# Nanobody mutants against TlpA

The target is the thiol:disulfide interchange protein TlpA from an unclassified Ferrovum.

Target sequence: MRNLILILVLYCVITNIYASDEGEKAPTFNAKLFSGQEVDNNTYRNQVLLINFWASWCEPCRNELPAIAEYEKRHFQDGFRVLSISMDDKSDLSKAQNIIKQFGFDNASIHNSDFQSFGRVWRIPLSYLIDRNGMIVKSEWYTNDGFTVNLLEKNVTPLLKR

Starting nanobody, numbered sequentially along the chain: QVQLVETGGGLVQPGGSLKLSCAASGSISGFLSFGWYRQAPGKQRELVATMIGKDYTYSEDSVKGRFTISRDNAKNTVYLQMNSLKPEDTAVYYCNAAGASSPDDEYWGQGTQVTVSS

Co-folded model of the target and the binder:
Amino acid sequence: MRNLILILVLYCVITNIYASDEGEKAPTFNAKLFSGQEVDNNTYRNQVLLINFWASWCEPCRNELPAIAEYEKRHFQDGFRVLSISMDDKSDLSKAQNIIKQFGFDNASIHNSDFQSFGRVWRIPLSYLIDRNGMIVKSEWYTNDGFTVNLLEKNVTPLLKR
Amino acid sequence: QVQLVETGGGLVQPGGSLKLSCAASGSISGFLSFGWYRQAPGKQRELVATMIGKDYTYSEDSVKGRFTISRDNAKNTVYLQMNSLKPEDTAVYYCNAAGASSPDDEYWGQGTQVTVSS
């Protein structure tokens, strides 16, 4: 009798050993876009948001931007948005702007943004996917081969139908 | 492979200051980011301060205004300046470096003890 109770409690505890911050409310953030517009969590309320950290000197980052842009173009009216955050040093901001202006994203520099509550950006490319309710669906998200439109259709489009 | 060695820890009175050093065995100019973490006994390791590139730094709310991360590329060293120390700052402090030759590269130091006597 005592041993069955212990086993049941252990089963309940074990089910969460691989937990992450996915499923949690996204931390607060704000950014001043290169356009001068200020954005924050409330700006993207009731939308699915991809926050994408990149840099002008990061070839893998640049290589995936066209797929992200094509996916946003397809699903903008479905409530999908991209916020791209350049990790470039201040001296390279014009290079970053020249690259990113082609893609039609909301675009900002880390130097005019506050993502401190998201923790450390330890690599790039790195993304967060946030659903319509402001909940993190993908945390520190990246792939070895970069994002493709097909990968985004598989992982993001189901959230747009909710 | 890069090795990180923290120094500068020790015993200090409340209100005092310490400067931690994280010496790298190789060039730090190629790293994307540096972090200082701390771990108090019986607690999880927590981020204290971050530096991305050479221009972006931030400190966690509990230490904001008191702790500052910086770097000296010529010495291949990252620093944590710790001012107005409190007993709750007592912990082992770890240096972390990431994103050098591969986006997935991550390196940790062995840690240095900081003790703030009450």
């Amino acid at each position: 009798m005592r041993n069955l109770i212990l086993i049941l409690v252990l089963y309940c505890v074990i089910t969460n050993i691989y937990a992450s911050d996915e499923g949690e409310k996204a931390p607060t953030f704000n950014a001043k876009l290169f356009s001068g517009q200020e954005v924050d969590n409330n700006t993207y309320r009731n939308q699915v948001l991809l926050i994408n950290f990149w840099a002008s000197w990061c070839e893998p980052c640049r290589n995936e931007l066209p797929a992200i842009a094509e996916y946003e173009k397809r699903h903008f009216q479905d409530g999908f948005r991209v916020l791209s955050i350049s990790m470039d040093d201040k001296s390279d901001l014009s290079k970053a702007q020249n690259i990113i202006k082609q893609f039609g994203f909301d675009n900002a520099s880390i130097h005019n943004s506050d993502f401190q509550s998201f923790g450390r950006v330890w690599r790039i490319p790195l993304s967060y996917l946030i659903d319509r309710n402001g909940m993190i669906v993908k945390s520190e998200w990246y792939t070895n081969d970069g994002f493709t439109v097909n990968l985004l259709e598989k992982n993001v489009t189901p959230l747009l139908k909710r | 492979q890069v090795q990180l060695v923290e120094t500068g820890g020790g015993l200090v009175q409340p209100g005092g200051s310490l400067k931690l050093s994280c010496a790298a065995s190789g060039s730090i100019s190629g790293f994307l980011s540096f972090g200082w973490y701390r771990q108090a006994p019986g607690k999880q390791r927590e981020l204290v301060a971050t530096m991305i590139g050479k221009d972006y730094t931030y400190s966690e709310d509990s230490v904001k205004g008191r702790f500052t991360i910086s770097r000296d590329n010529a010495k291949n060293t990252v620093y944590l300046q710790m001012n107005s120390l409190k007993p709750e700052d007592t912990a082992v402090y770890y240096c972390n470096a990431a994103g050098a030759s591969s986006p997935d590269d991550e390196y940790w130091g062995q840690g240095t003890q900081v003790t703030v006597s009450s």

All structures and binding effects here are computed predictions, not experimental measurements.

## 1. Position 56

Problem: What happens on swapping the binder's tyrosine 56 to asparagine, in CDR2?

Solution: Predicted binding is weaker. Tyr56 rests against the target's Ile110, and the mutant has no reliable pose. A short, polar amide probably cannot replace an aromatic ring on this hydrophobic side chain.

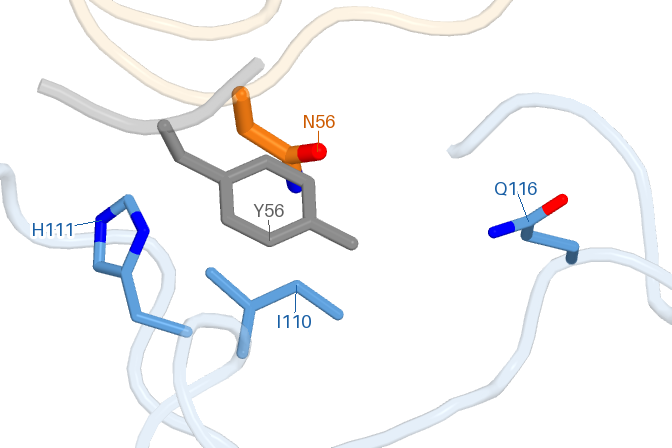
Tyrosine 56 to asparagine near the target's Ile110, His111 and Gln116, with the old side chain gray, the new one orange and target residues blue. Here and below, any dashes link polar atoms that lie close in one sampled model; the text counts only contacts that most of the models share.

## 2. Positions 56, 98 and 103

Problem: What if tyrosine 56 to asparagine joins two CDR3 swaps, alanine 98 to valine and proline 103 to glycine?

Solution: The mutant scores below the best design so far. Ala98 grazes the target's Trp122 and Pro103 lies against its Arg123, but the mutant cannot be placed with confidence. Asn56 alone could explain this, leaving the CDR3 swaps unjudged.

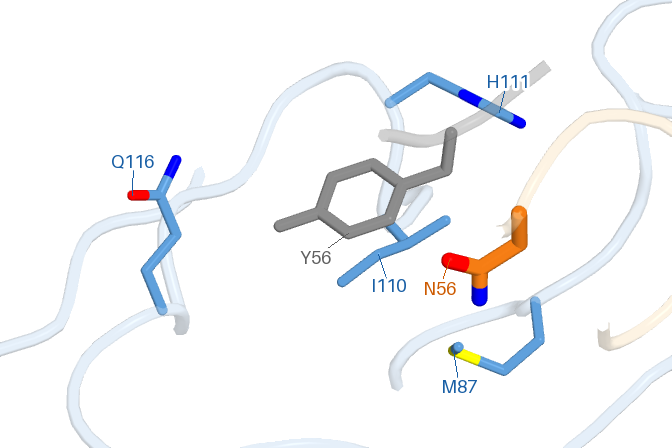
Tyrosine 56 to asparagine beside the target's Met87, Ile110 and Gln116.

## 3. Positions 53, 56 and 99

Problem: How do glycine 53 to asparagine, tyrosine 56 to asparagine and glycine 99 to proline fare together?

Solution: They are predicted to impair binding, and the pose becomes uncertain. Gly53 only brushes the target's Asp89, and Gly99 has no lasting contact. Replacing glycines restricts the backbone, but losing Tyr56 may be explanation enough.

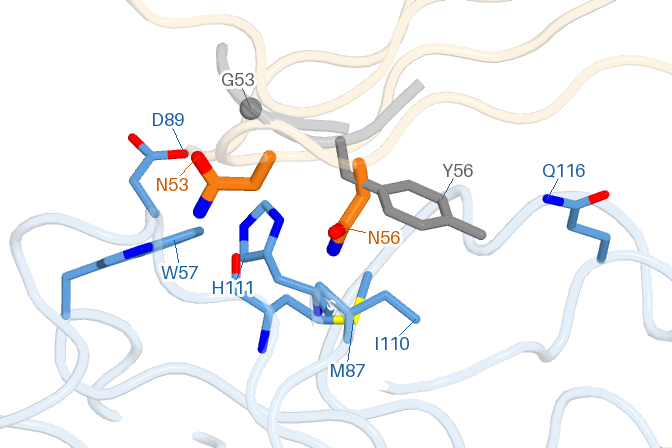
Tyrosine 56 and glycine 53 to asparagine, overlaid on the earlier pose near the target's Asp89 and Ile110.

## 4. Positions 33, 56 and 98

Problem: What follows from serine 33 to alanine in CDR1, tyrosine 56 to leucine and alanine 98 to serine?

Solution: The mutant comes out behind in the prediction, with no settled pose. Alanine lacks the hydroxyl with which Ser33 can hydrogen-bond to the target's Arg120. Leucine is hydrophobic but lacks tyrosine's flat ring and reach. Either loss could matter, as could the added polarity at 98.

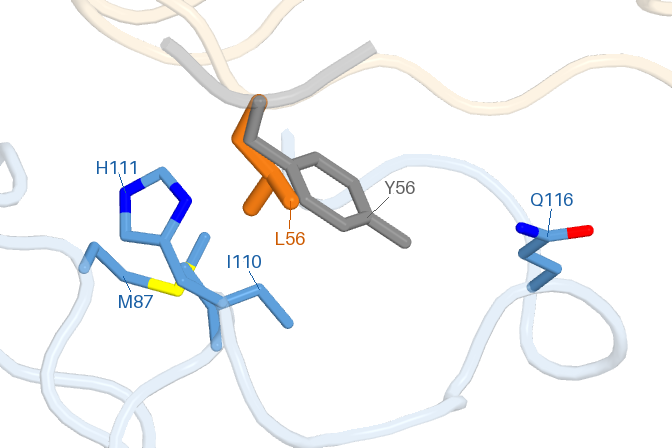
Tyrosine 56 to leucine, overlaid on the earlier pose near the target's Met87 and Ile110.

## 5. Position 32

Problem: What does leucine 32 to alanine do in CDR1?

Solution: It is predicted to be neutral and is not kept. Leu32 leans on the target's Trp57, while Ala32 meets its Ile124 in a shifted pose. The target's Arg120 loses the binder's Thr50 and gains its Tyr58. These exchanges seem to cancel, suggesting that leucine's bulk is dispensable.

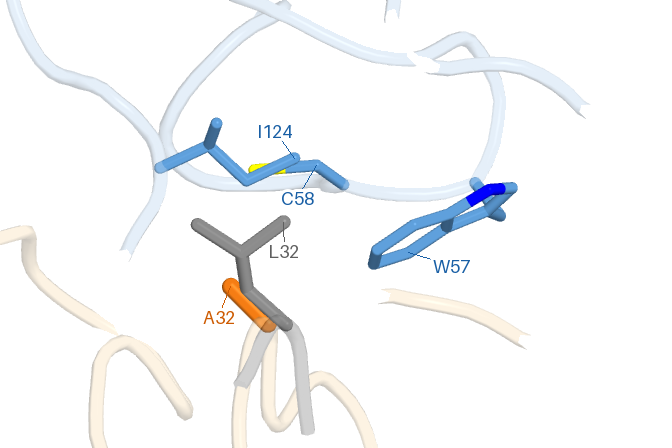
Leucine 32 to alanine near the target's Trp57, Cys58 and Ile124, with the old binder overlaid on the new pose.

## 6. Positions 56, 58 and 99

Problem: How does the binder respond to tyrosine 56 to histidine, tyrosine 58 to asparagine and glycine 99 to leucine?

Solution: The combination is predicted to be deleterious. Tyr56 covers the target's Ile110, while Tyr58 lies against its Gln116 and hydrogen-bonds to that residue's backbone. The mutant finds no dependable pose, plausibly because two broad rings give way to smaller, more polar groups.

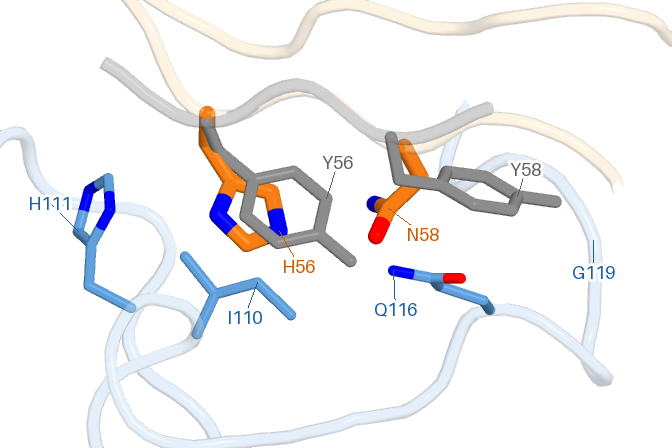
Tyrosine 56 to histidine and tyrosine 58 to asparagine, overlaid on the earlier pose near the target's Ile110 and Gln116.

## 7. Positions 55, 56 and 98

Problem: What about aspartate 55 to tyrosine, tyrosine 56 to asparagine and alanine 98 to glycine?

Solution: Predicted binding weakens, and no clear pose emerges. Asp55 hydrogen-bonds to the backbone of the target's Lys90 but sits near its like-charged Asp89. Tyrosine removes that repulsion and may disturb the bond. With Asn56 also present, its own effect is unknown.

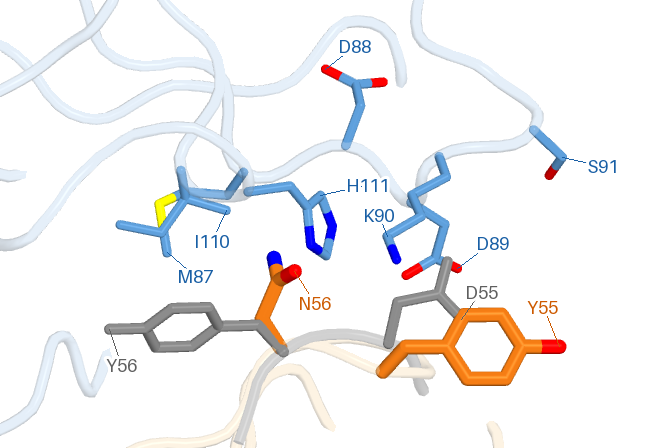
Tyrosine 56 to asparagine and aspartate 55 to tyrosine, overlaid on the earlier pose near the target's Asp89, Lys90 and Ile110.

## 8. Positions 33, 34 and 56

Problem: How do serine 33 to arginine, phenylalanine 34 to leucine and tyrosine 56 to histidine perform?

Solution: The mutant scores below the best design so far, and its placement is uncertain. Ser33 bonds to the target's Arg120, which Phe34 just reaches. Arg33 would bring a bulky positive group toward another, although replacing Tyr56 could also be responsible.

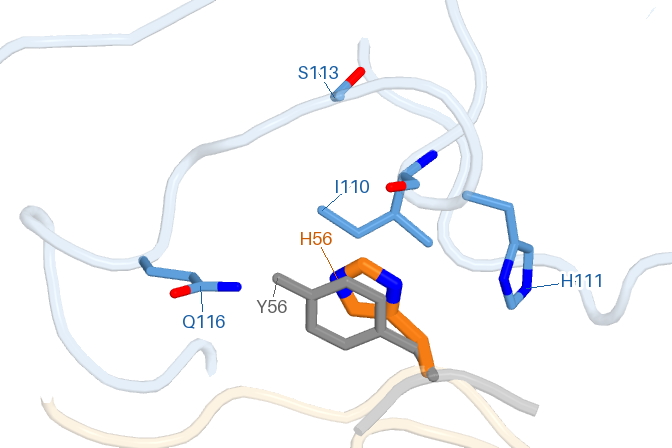
Tyrosine 56 to histidine, overlaid on the earlier pose near the target's Ile110, His111 and Gln116.

## 9. Positions 53, 54 and 55

Problem: What comes of glycine 53 to histidine, lysine 54 to tyrosine and aspartate 55 to serine, all in CDR2?

Solution: These swaps are predicted to impair binding. The original residues gather around the target's Asp89, with Lys54 hydrogen-bonding to it through the binder's backbone. The mutant has no trustworthy pose. Two new rings may crowd the loop, and a favorable positive charge may be lost.

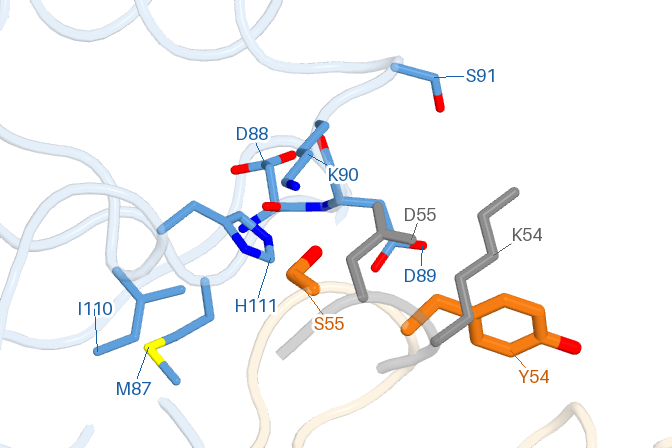
Aspartate 55 to serine and lysine 54 to tyrosine, overlaid on the earlier pose near the target's Asp89 and Lys90.

## 10. Positions 98, 101 and 102

Problem: What is the effect of alanine 98 to valine, serine 101 to glycine and serine 102 to glycine in CDR3?

Solution: The mutant comes out ahead in the prediction and becomes the best design so far. Where Ala98 grazes the target's Trp122, Val98 presses against its Arg123. Neither serine has a steady contact, and of the glycines only Gly102 brushes Arg123.

The pose shifts, bringing the binder's Leu32, Tyr56 and Tyr58 onto the target's Cys58, Val121 and Gly119 respectively, while the binder's Thr50 leaves Arg120. Added nonpolar bulk and a more flexible loop may allow a closer fit, but no single swap can be credited.

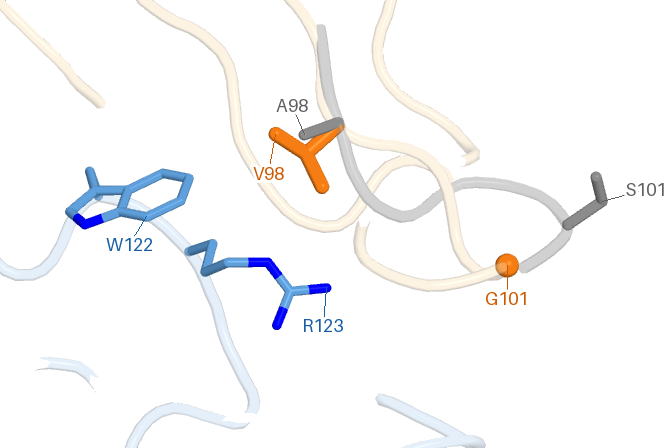
Alanine 98 to valine and serine 101 to glycine near the target's Trp122 and Arg123, with the old binder overlaid on the new pose.

## 11. Positions 32, 53 and 103

Problem: What happens with leucine 32 to isoleucine, glycine 53 to lysine and proline 103 to leucine?

Solution: Predicted binding is much weaker, with no reliable pose. In the best design so far, Leu32 contacts the target's Cys58 and Ile124, Gly53 skims its Trp57 and Asp89, and Pro103 meets its Tyr142 and Asn144. Lysine may not fit, or losing proline may loosen CDR3; the causes cannot be separated.

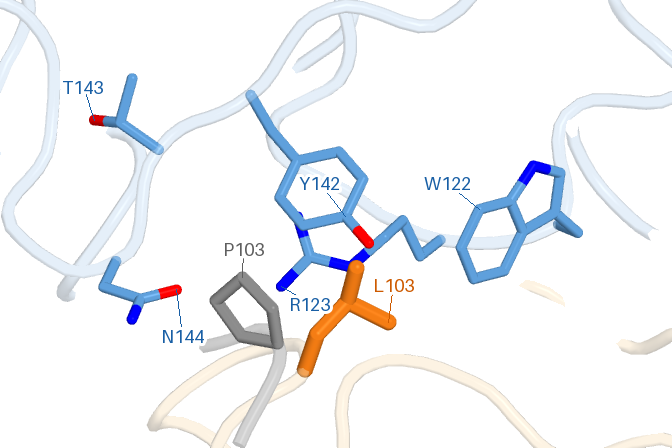
Proline 103 to leucine, overlaid on the earlier pose near the target's Arg123, Tyr142 and Asn144.

## 12. Position 32

Problem: How does leucine 32 to aspartate fare?

Solution: It is predicted to be strongly deleterious, and the binder can no longer be confidently placed. Leu32 sits against the target's nonpolar Cys58 and Ile124. Since alanine is tolerated in the starting design, the likely cost is burying a charge rather than losing bulk.

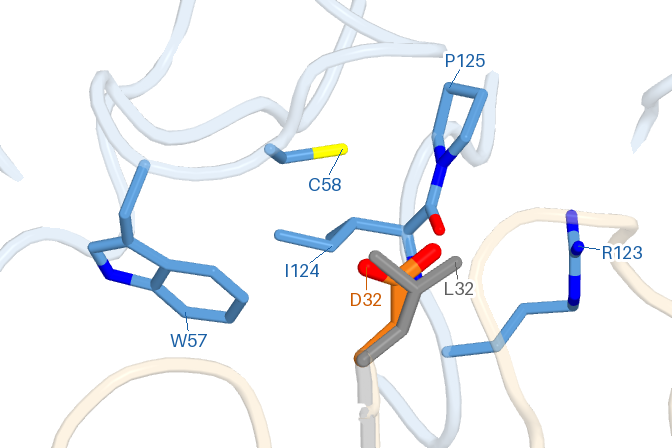
Leucine 32 to aspartate, overlaid on the earlier pose near the target's Trp57, Cys58 and Ile124.

## 13. Positions 52, 56 and 103

Problem: What do isoleucine 52 to arginine, tyrosine 56 to lysine and proline 103 to histidine do together?

Solution: The mutant scores far below the best design so far and lacks a credible pose. Ile52 nestles among the target's Trp57, Met87, Val121, Arg123 and Ile124. Tyr56 covers its Met87, Ile110 and Val121 and bonds to the Val121 backbone. Two positive charges probably suit this largely hydrophobic patch poorly, and replacing Pro103 may add to the cost.

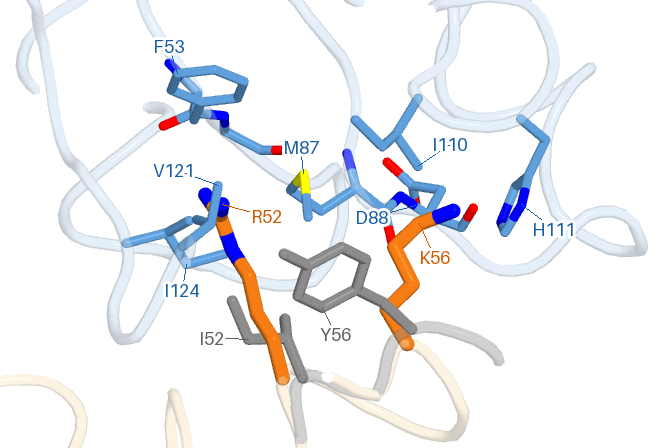
Isoleucine 52 to arginine and tyrosine 56 to lysine, overlaid on the earlier pose near the target's Met87, Ile110 and Val121.

## 14. Position 55

Problem: What changes with aspartate 55 to glutamate?

Solution: The swap is predicted to be beneficial and is carried forward. Both residues touch the target's Asp89, bond to it through their own backbone, and bond to the backbone of its Lys90. The like charges stay close, so the contacts do not explain the gain.

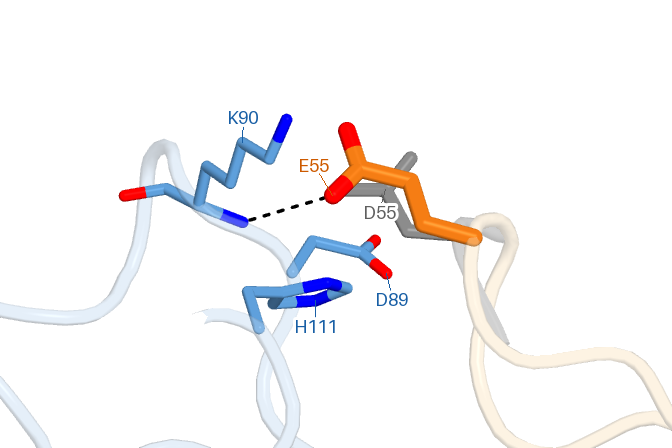
Aspartate 55 to glutamate beside the target's Asp89, Lys90 and His111.

## 15. Positions 31, 32 and 100

Problem: What results from phenylalanine 31 to isoleucine, leucine 32 to alanine and alanine 100 to methionine?

Solution: Predicted binding is stronger, and all three swaps are kept. Ala100 only skims the target's Pro60, whereas Met100 lies across its Trp57, Cys58 and Pro60 and bonds through the binder's backbone to Arg123. Position 32 trades the target's Cys58 for Arg123, and position 31 still grazes Trp57.

The binder's Tyr37 and Gly101 gain hydrogen bonds to the target's Arg120 and Arg123 respectively, while Ile52 leaves Arg123. Methionine's flexible, nonpolar chain may fill space freed by the smaller Ala32, though it is not tested alone.

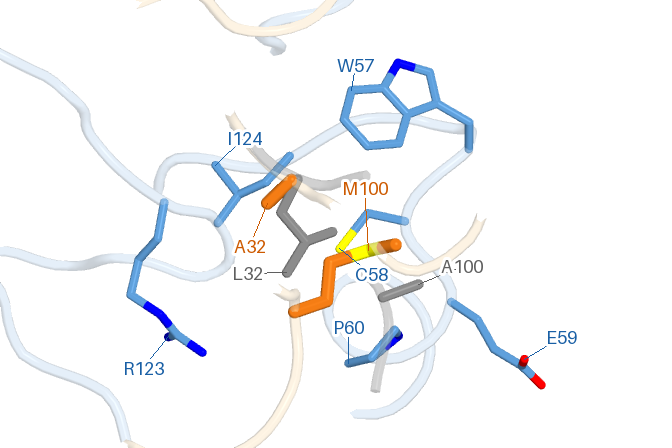
Alanine 100 to methionine and leucine 32 to alanine near the target's Trp57, Cys58, Pro60 and Arg123, with the old binder overlaid on the new pose.

## 16. Positions 32, 33 and 56

Problem: How do alanine 32 to methionine, serine 33 to arginine and tyrosine 56 to isoleucine fare?

Solution: The mutant falls far behind in the prediction, with no settled pose. Ala32 touches the target's Arg123 and Ser33 bonds to its Trp122 backbone, so longer side chains may crowd both sites. Isoleucine also lacks the hydroxyl with which Tyr56 can bond to the target's Val121 backbone.

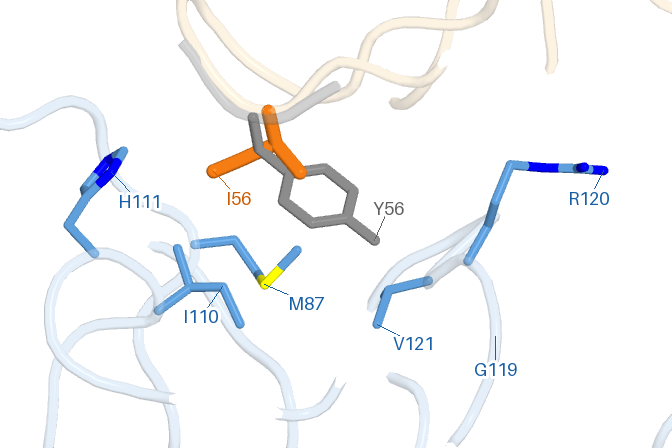
Tyrosine 56 to isoleucine near the target's Met87, Ile110 and Val121.

## What the predictions favor

Mutant 15 is the best overall, with a confidently modelled interface and much stronger predicted binding than the start. It combines the swaps of mutants 10, 14 and 15.

Final sequence: QVQLVETGGGLVQPGGSLKLSCAASGSISGIASFGWYRQAPGKQRELVATMIGKEYTYSEDSVKGRFTISRDNAKNTVYLQMNSLKPEDTAVYYCNAVGMGGPDDEYWGQGTQVTVSS

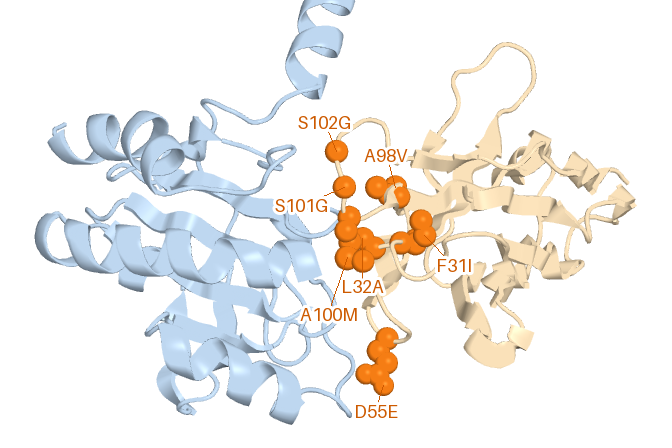
The final complex, with the target pale blue, the binder pale orange and side chains that differ from the start as orange spheres.

The predictions favor nonpolar cover of the target's Trp57, Met87, Ile110, Val121 and Ile124 by the binder's Ile52 and Tyr56. Every mutant lacking Tyr56 scores lower, though only asparagine is tested alone. In CDR3, the favored combination places Val98 on the target's Trp122 and Met100 across its Trp57, Cys58 and Pro60, with glycines at 101 and 102.

Around these, the binder's Ser33 bonds to the target's Trp122 backbone, and its Tyr37, Leu47 and Tyr58 surround Arg120. Glutamate is preferred to aspartate at binder position 55, beside the target's Asp89 and Lys90, and position 32 suits alanine or leucine.

The predictions argue most directly against aspartate at binder position 32 and asparagine at 56. Less certainly, because these swaps appear only in combinations, they disfavor arginine at 33 or 52 and replacing Gly53 or Pro103.